Designing a minibinder against a Balneolales nucleotidyltransferase domain

How does a small helical protein hold a surface that is part greasy and part charged? Our target, a nucleotidyltransferase domain-containing protein from Balneolales, presents aromatic and aliphatic side chains among acidic and basic ones. A binder has to cover the former without stranding the latter away from water. Every structure here is a prediction, and every verdict on binding is computed from those structures rather than measured.

The target sequence is: MNIANLKTSKLEQACKEFQVKKLYVFGSAVRGAMSDKSDLDFLVEFDRKGYQGAFEQYMGFKQRLEEIYQRPVDLVTIKKIRNPIFQKEVDSSKTLIYAA

Our starting binder, 93 residues long, is: SKKLAKFVSAAARENFDAILELFEKRGFLVPKRIQRLFSRLQKASGNRKEVKKVLKEIKRVVIKAAKKYGISSKDPELKKIVKNLDKNIKELN

Computed backbone of the complex, before any changes:
Amino acid sequence: MNIANLKTSKLEQACKEFQVKKLYVFGSAVRGAMSDKSDLDFLVEFDRKGYQGAFEQYMGFKQRLEEIYQRPVDLVTIKKIRNPIFQKEVDSSKTLIYAA
Amino acid sequence: SKKLAKFVSAAARENFDAILELFEKRGFLVPKRIQRLFSRLQKASGNRKEVKKVLKEIKRVVIKAAKKYGISSKDPELKKIVKNLDKNIKELN
């Protein structure tokens, strides 16, 4: 999958609507292949100020990404990451695709 | 019914926010199965039996994931989540 193909006007509109500050793609889909087989893995930082709730923001955005990309999406919110195995995986493949 | 849908929306919000905080502040992913169960919960909002079934499954999977991640069964945040889920399940009786 080419990362540039993920950066669409639909993505920008969704990020603005759901108050996304930063969005990264990571994981095997980014490293391995231009394949439709894998779930897309996203790491998101939300601006929660003024949004009606974390569930609506998180699940709403996740569902919108699944609509845009027509495949399952795994969405992880950015907070302080303390799991070193997960941190290493994210750091090794994390690529910024949206910033407010 | 609209009452069930409002109950489901409130229960999903409370429990998801707490589960998200439990795992992500510790640097753990919210497991995909938990995310899928919350999606299933929203889709089940017109079916009381399915809502109850999904809430029970969320409880079971959260406990299992917390144990896998090394979170104590006595952790006050985990206990509060379990208590809230049990309350929501009882309200459907």

Each candidate carries edits to the binder and is compared with the parent, the best design so far.

1. The edits p.Arg13Asn/p.Glu24Val/p.Leu29Ser are predicted to weaken binding. In the parent's first helix, Arg13 forms a salt bridge with target Glu56 and Glu24 hydrogen-bonds to target Thr77, while Leu29, in the following loop, lies against target Val76 and Phe86. The candidate cannot be placed reliably, so we cannot apportion the blame.

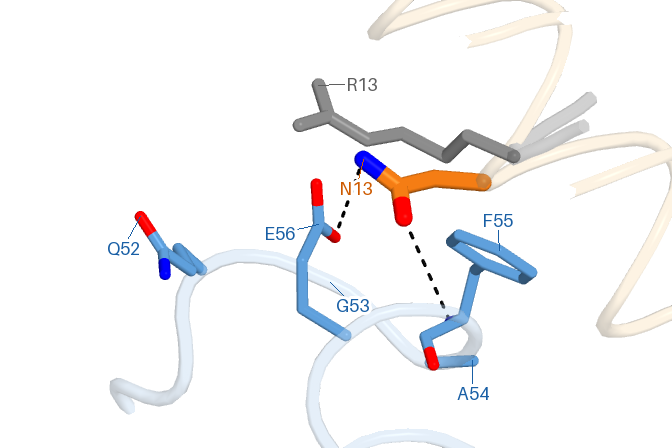
The binder edit p.Arg13Asn near target Phe55 and Glu56, with the old side chain gray, the new one orange and target residues blue. These views use one predicted model apiece and draw its polar contacts as dashes; the text counts only contacts that most of the models share.

2. With p.Gly27Asp, predicted binding is essentially unchanged. This loop glycine only grazes target residues Lys80 to Asn83, and aspartate only grazes Lys79 and Lys80. The new charge forms no salt bridge, and we keep the parent.

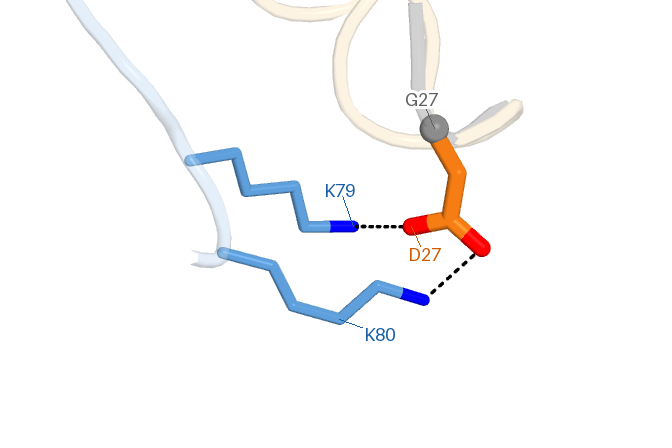
The edit p.Gly27Asp beside target Lys79 and Lys80, with the old binder superposed on the new pose.

3. In the second helix, p.Gln42Met is predicted to strengthen binding. Glutamine rests on target Phe55 and hydrogen-bonds to target Gln63. Methionine gives up that bond but stays on the ring, and binder Phe28 gains contact with target Arg82. A nonpolar side chain probably makes a better neighbour for Phe55. This candidate becomes the parent.

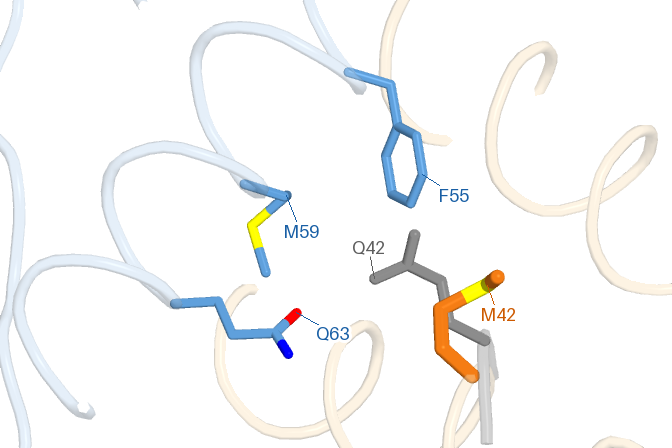
The edit p.Gln42Met with target Phe55, Met59 and Gln63.

4. The model expects p.Lys32Ser, also in the second helix, to weaken binding. The parent's lysine forms salt bridges with Asp41 and Asp74 on the target's strands. Serine, short and neutral, hardly reaches Asp74, which suggests that this acidic pair wants a long, positive partner. The parent stays.

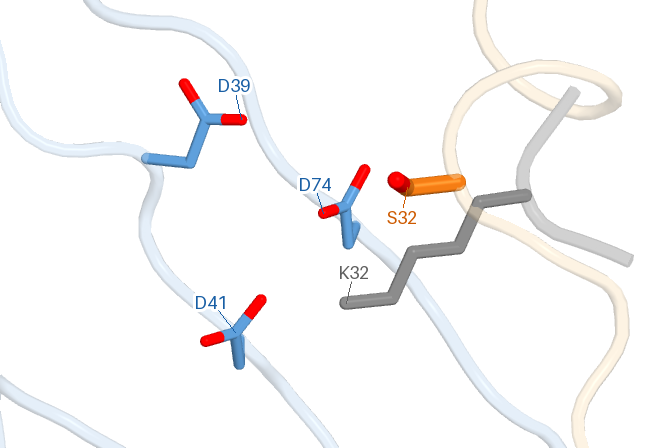
The edit p.Lys32Ser with target Asp39, Asp41 and Asp74.

5. Weaker binding is predicted for p.Ala12Gly, in the first helix. Alanine's methyl group sits against target Phe55, whereas glycine scarcely meets it, and binder Phe16 loses contact with target Met59. Both the missing methyl and glycine's tendency to loosen helices may contribute. We drop the edit.

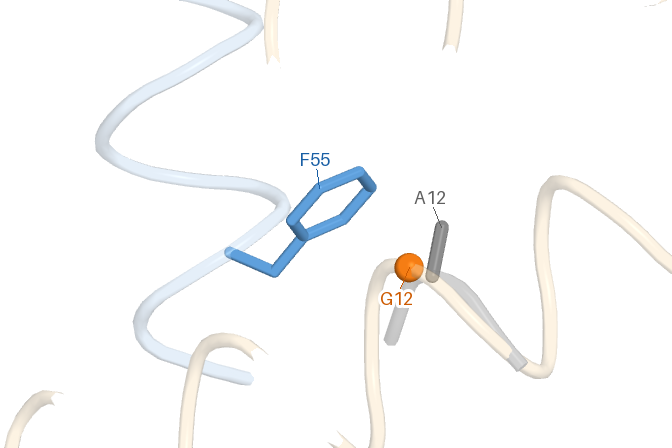
The edit p.Ala12Gly beside target Phe55.

6. Next, p.Gln35Phe is predicted to strengthen binding. From the second helix, glutamine hydrogen-bonds to target Tyr58 and leans on Tyr58 and Lys62. Phenylalanine instead lies against target Tyr58, Val76 and Thr77, a largely nonpolar patch that plausibly suits a ring. The pose shifts, and although some packing along the first helix goes, binder Glu24 gains a salt bridge with target Arg48. We carry this edit forward.

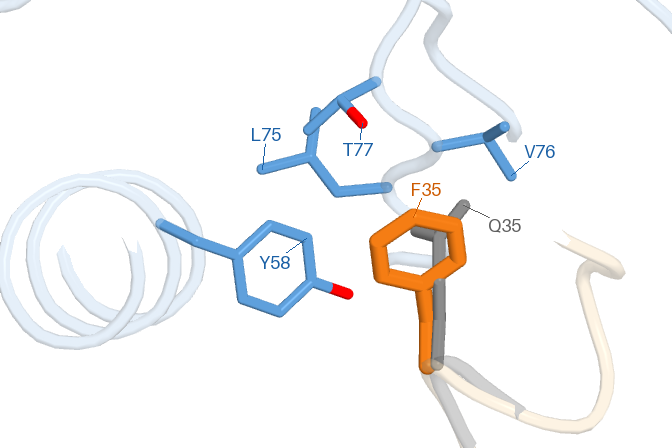
The edit p.Gln35Phe with target Tyr58, Leu75, Val76 and Thr77, the old binder superposed on the new pose.

7. Reversing a charge in the first helix with p.Glu24Arg is predicted to weaken binding greatly. Arginine still hydrogen-bonds to target Thr77 and touches Lys79, but the bridge to target Arg48 disappears, as does binder Asp17's bond to the backbone of target Phe55. Placing a positive charge near two basic residues is the likely problem, and a new bridge from binder Glu21 to target Lys79 does not compensate. Glu24 stays.

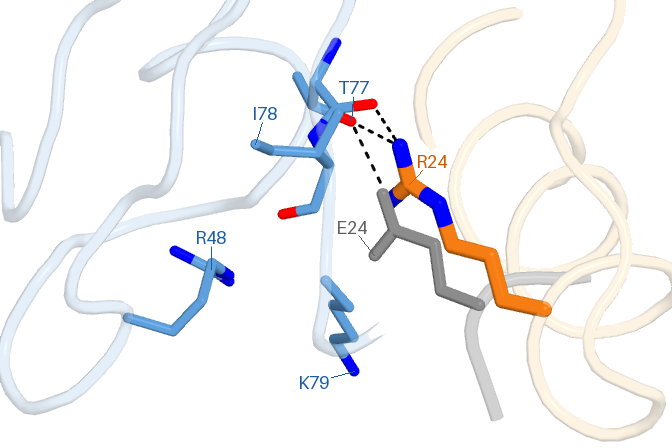
The edit p.Glu24Arg with target Arg48, Thr77, Ile78 and Lys79.

8. For p.Phe38Asn, in the second helix, the prediction is weaker binding. Phenylalanine packs against target Phe55, while the smaller, polar asparagine only brushes Phe55, Tyr58 and Met59. Binder Lys32 also loses both salt bridges, so the ring may help seat the whole helix. We keep the parent.

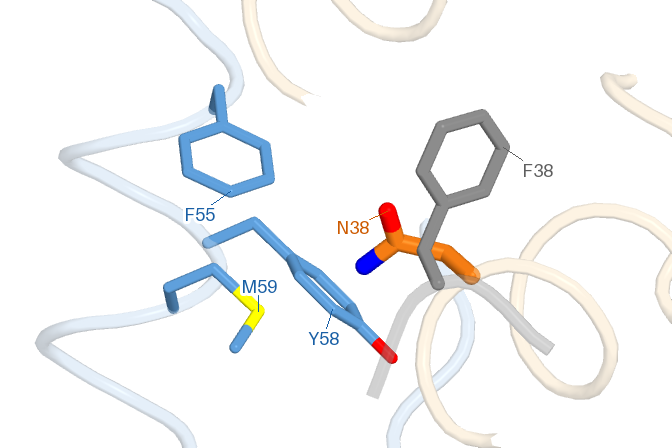
The edit p.Phe38Asn with target Phe55, Tyr58 and Met59.

9. Back in the loop, p.Gly27His leaves predicted binding about where it was. Histidine reaches target Arg82, where glycine only skims nearby residues. As with aspartate, a side chain here seems to add little, so glycine remains.

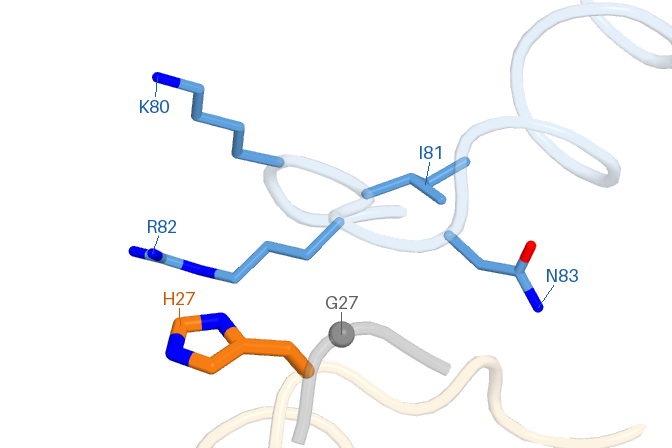
The edit p.Gly27His with target Lys80, Ile81, Arg82 and Asn83.

10. On its own, p.Arg13Leu is predicted to weaken binding sharply. Arginine both packs against target Glu56 and pairs with its charge. Leucine cannot form that salt bridge, and the model finds no dependable pose. We infer that this charge pair helps position the first helix, and we retain arginine.

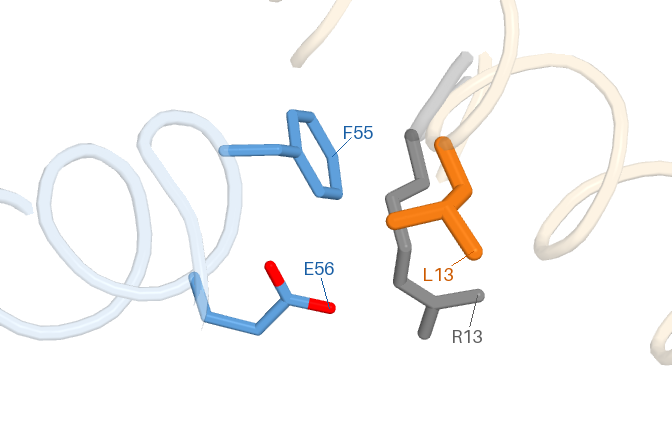
The edit p.Arg13Leu near target Phe55 and Glu56, with the candidate superposed on the parent's pose.

11. Together, p.Phe16His/p.Phe28Val/p.Leu29Gly are predicted to weaken binding. In the first helix, histidine keeps phenylalanine's contacts with target Ala54 and Phe55 but loses Tyr58. In the loop, Val28 sits closer to target Asn83 and Phe86, while Gly29 surrenders leucine's packing on Phe86 and Val90. Lost nonpolar contact is a plausible cause, though no single edit is isolated. The parent stands.

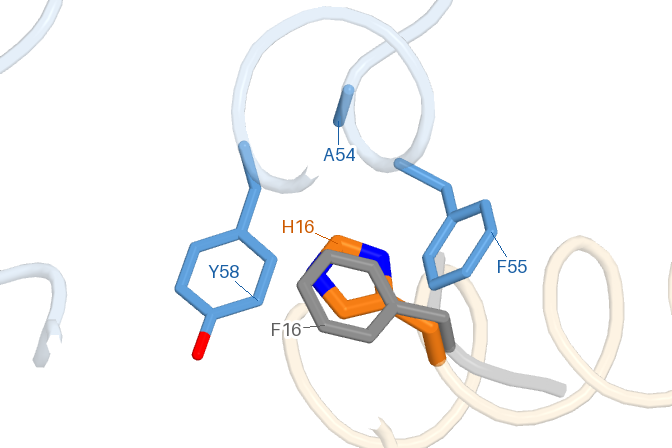
The edit p.Phe16His with target Ala54, Phe55 and Tyr58.

12. Taken alone, p.Phe28Val makes little difference to predicted binding. Both side chains merely graze target Phe86. This points to positions 16 and 29, or to the combination, as the source of the previous loss. We keep Phe28.

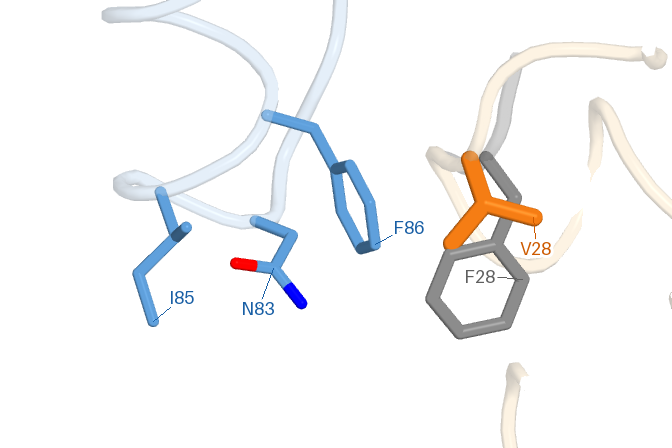
The edit p.Phe28Val with target Asn83, Ile85 and Phe86.

13. Much weaker binding is predicted for p.Ala12Ile/p.Arg13Asn/p.Leu29His. The binder adopts a different pose, with Ile12 hardly touching target Phe55. Asn13 bonds to the backbone of target Ala54 instead of pairing with Glu56, and His29 leaves target Phe86 and Val90. Losing arginine again fits the result, but any of the three edits may contribute. None is kept.

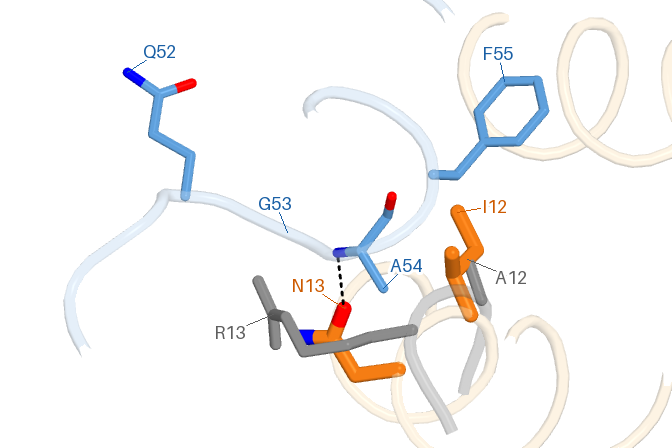
The edits p.Ala12Ile/p.Arg13Asn with target Gln52, Gly53, Ala54 and Phe55, the old binder superposed on the new pose.

14. The edit p.Phe16Met is predicted to weaken binding by a wide margin. Methionine still touches target Phe55 and Tyr58, losing only Ala54, so the contacts do not explain the size of the drop. Phenylalanine's rigid, nonpolar ring may fit here better than either a flexible chain or the more polar histidine. Phe16 remains.

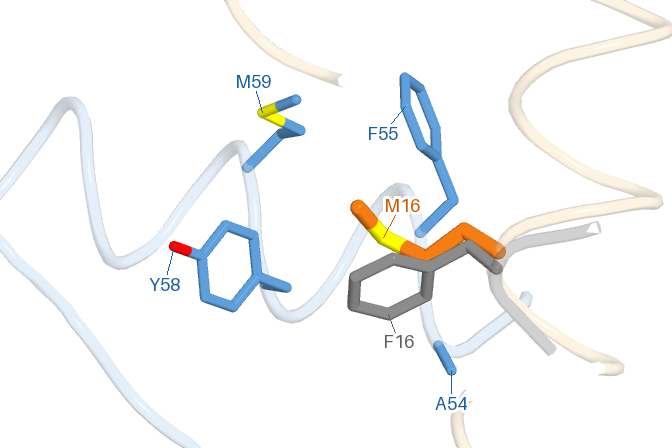
The edit p.Phe16Met with target Ala54, Phe55, Tyr58 and Met59.

15. Combining p.Leu20Gln/p.Lys32Ile/p.Phe35Asn is predicted to weaken binding severely. In the first helix, Gln20 gains a hydrogen bond to target Thr77, which leucine only brushed. However, Ile32 cannot bridge to target Asp41 and Asp74, Asn35 touches only target Tyr58, and binder Glu24 loses target Arg48. These losses probably outweigh the new bond, and the parent is unchanged.

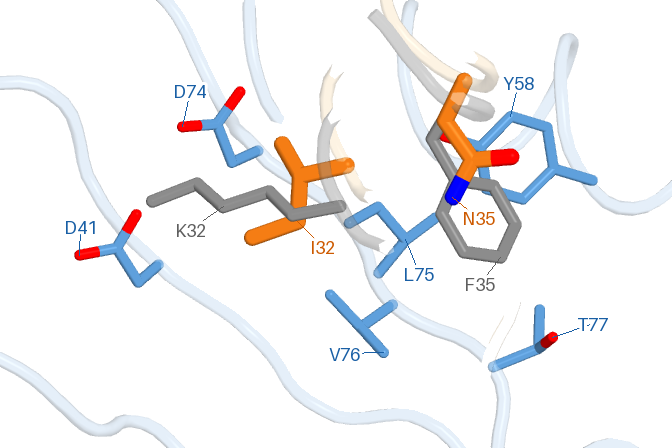
The edits p.Lys32Ile/p.Phe35Asn with target Asp41, Tyr58, Asp74, Leu75, Val76 and Thr77.

16. The model expects p.Ala5Arg/p.Asp17Asn/p.Leu29Met to strengthen binding. In the first helix, position 5 makes no lasting target contact before or after, and Asn17 preserves aspartate's bond to the backbone of target Phe55. In the loop, Met29 packs against target Ile81 and Val90, where leucine met Phe86 and Val90. Binder Lys25 gains a backbone hydrogen bond to target Arg82, while binder Phe38 leaves Phe55. Methionine's reach may help, as may removing a negative charge near target Glu56, but we cannot separate the effects. All three edits pass to the new parent.

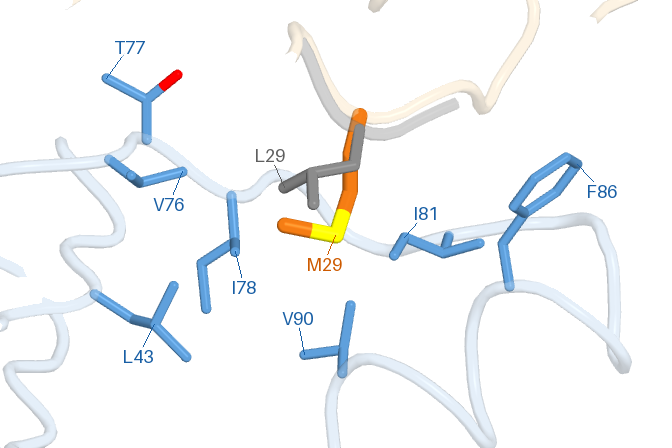
The edit p.Leu29Met with surrounding target residues, including Ile81, Phe86 and Val90.

17. With p.Arg13Val/p.Lys25Pro/p.Met29Glu, predicted binding is far weaker. Val13 touches target Phe55 but cannot pair with Glu56. Pro25 loses the backbone bond to target Arg82 and may distort the first helix. Glu29 leaves target Ile81 and Val90 and sets a charge against Phe86. Each is a plausible cost, and we keep the parent.

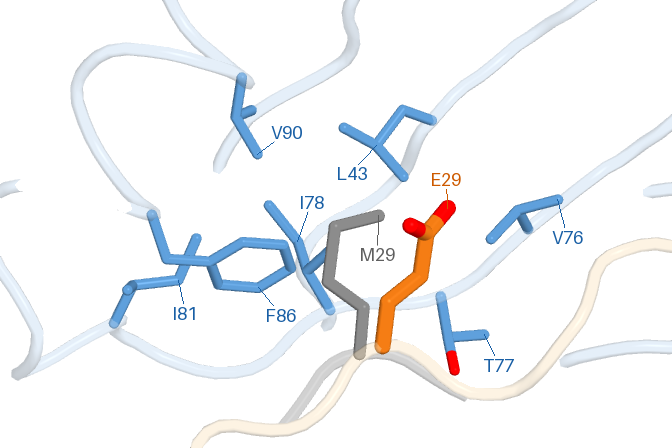
The edit p.Met29Glu with surrounding target residues, including Ile81, Phe86 and Val90.

The best design overall is candidate 16, carrying p.Ala5Arg/p.Asp17Asn/p.Leu29Met/p.Gln35Phe/p.Gln42Met. Its interface is modelled with confidence, and it is predicted to bind far more strongly than the starting design.

Its sequence is: SKKLRKFVSAAARENFNAILELFEKRGFMVPKRIFRLFSRLMKASGNRKEVKKVLKEIKRVVIKAAKKYGISSKDPELKKIVKNLDKNIKELN

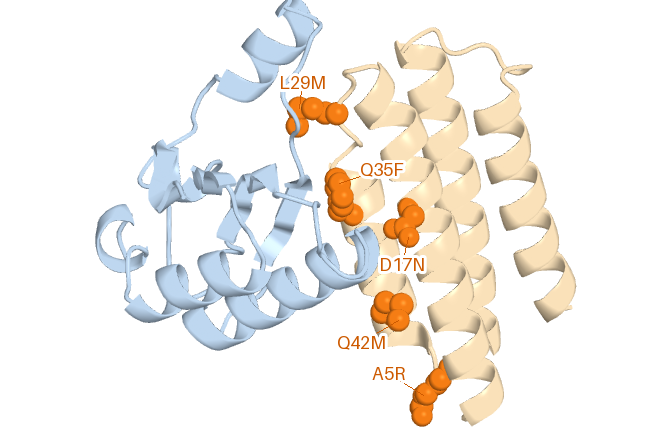
The final complex, with the target pale blue, the binder pale orange and side chains that differ from the start as orange spheres.

So what does this target want? The predictions favor nonpolar cover around its Phe55 and Tyr58, supplied by the binder's Ala12, Met42 and the rings of Phe16 and Phe35. Binder Phe38 also matters when edited, although its contact with Phe55 is absent from the final model. More tentatively, since it never changes alone, binder position 29 suits methionine or leucine near target Val90.

Around that core, the predictions favor matched charges: binder Arg13 with target Glu56, binder Glu24 with target Arg48, and binder Lys32 with target Asp41 and Asp74. Binder positions 27 and 28 tolerate the edits tried. What the predictions discourage is neutralizing or reversing those charges, removing the methyl at position 12, or trading the core rings for polar or flexible side chains.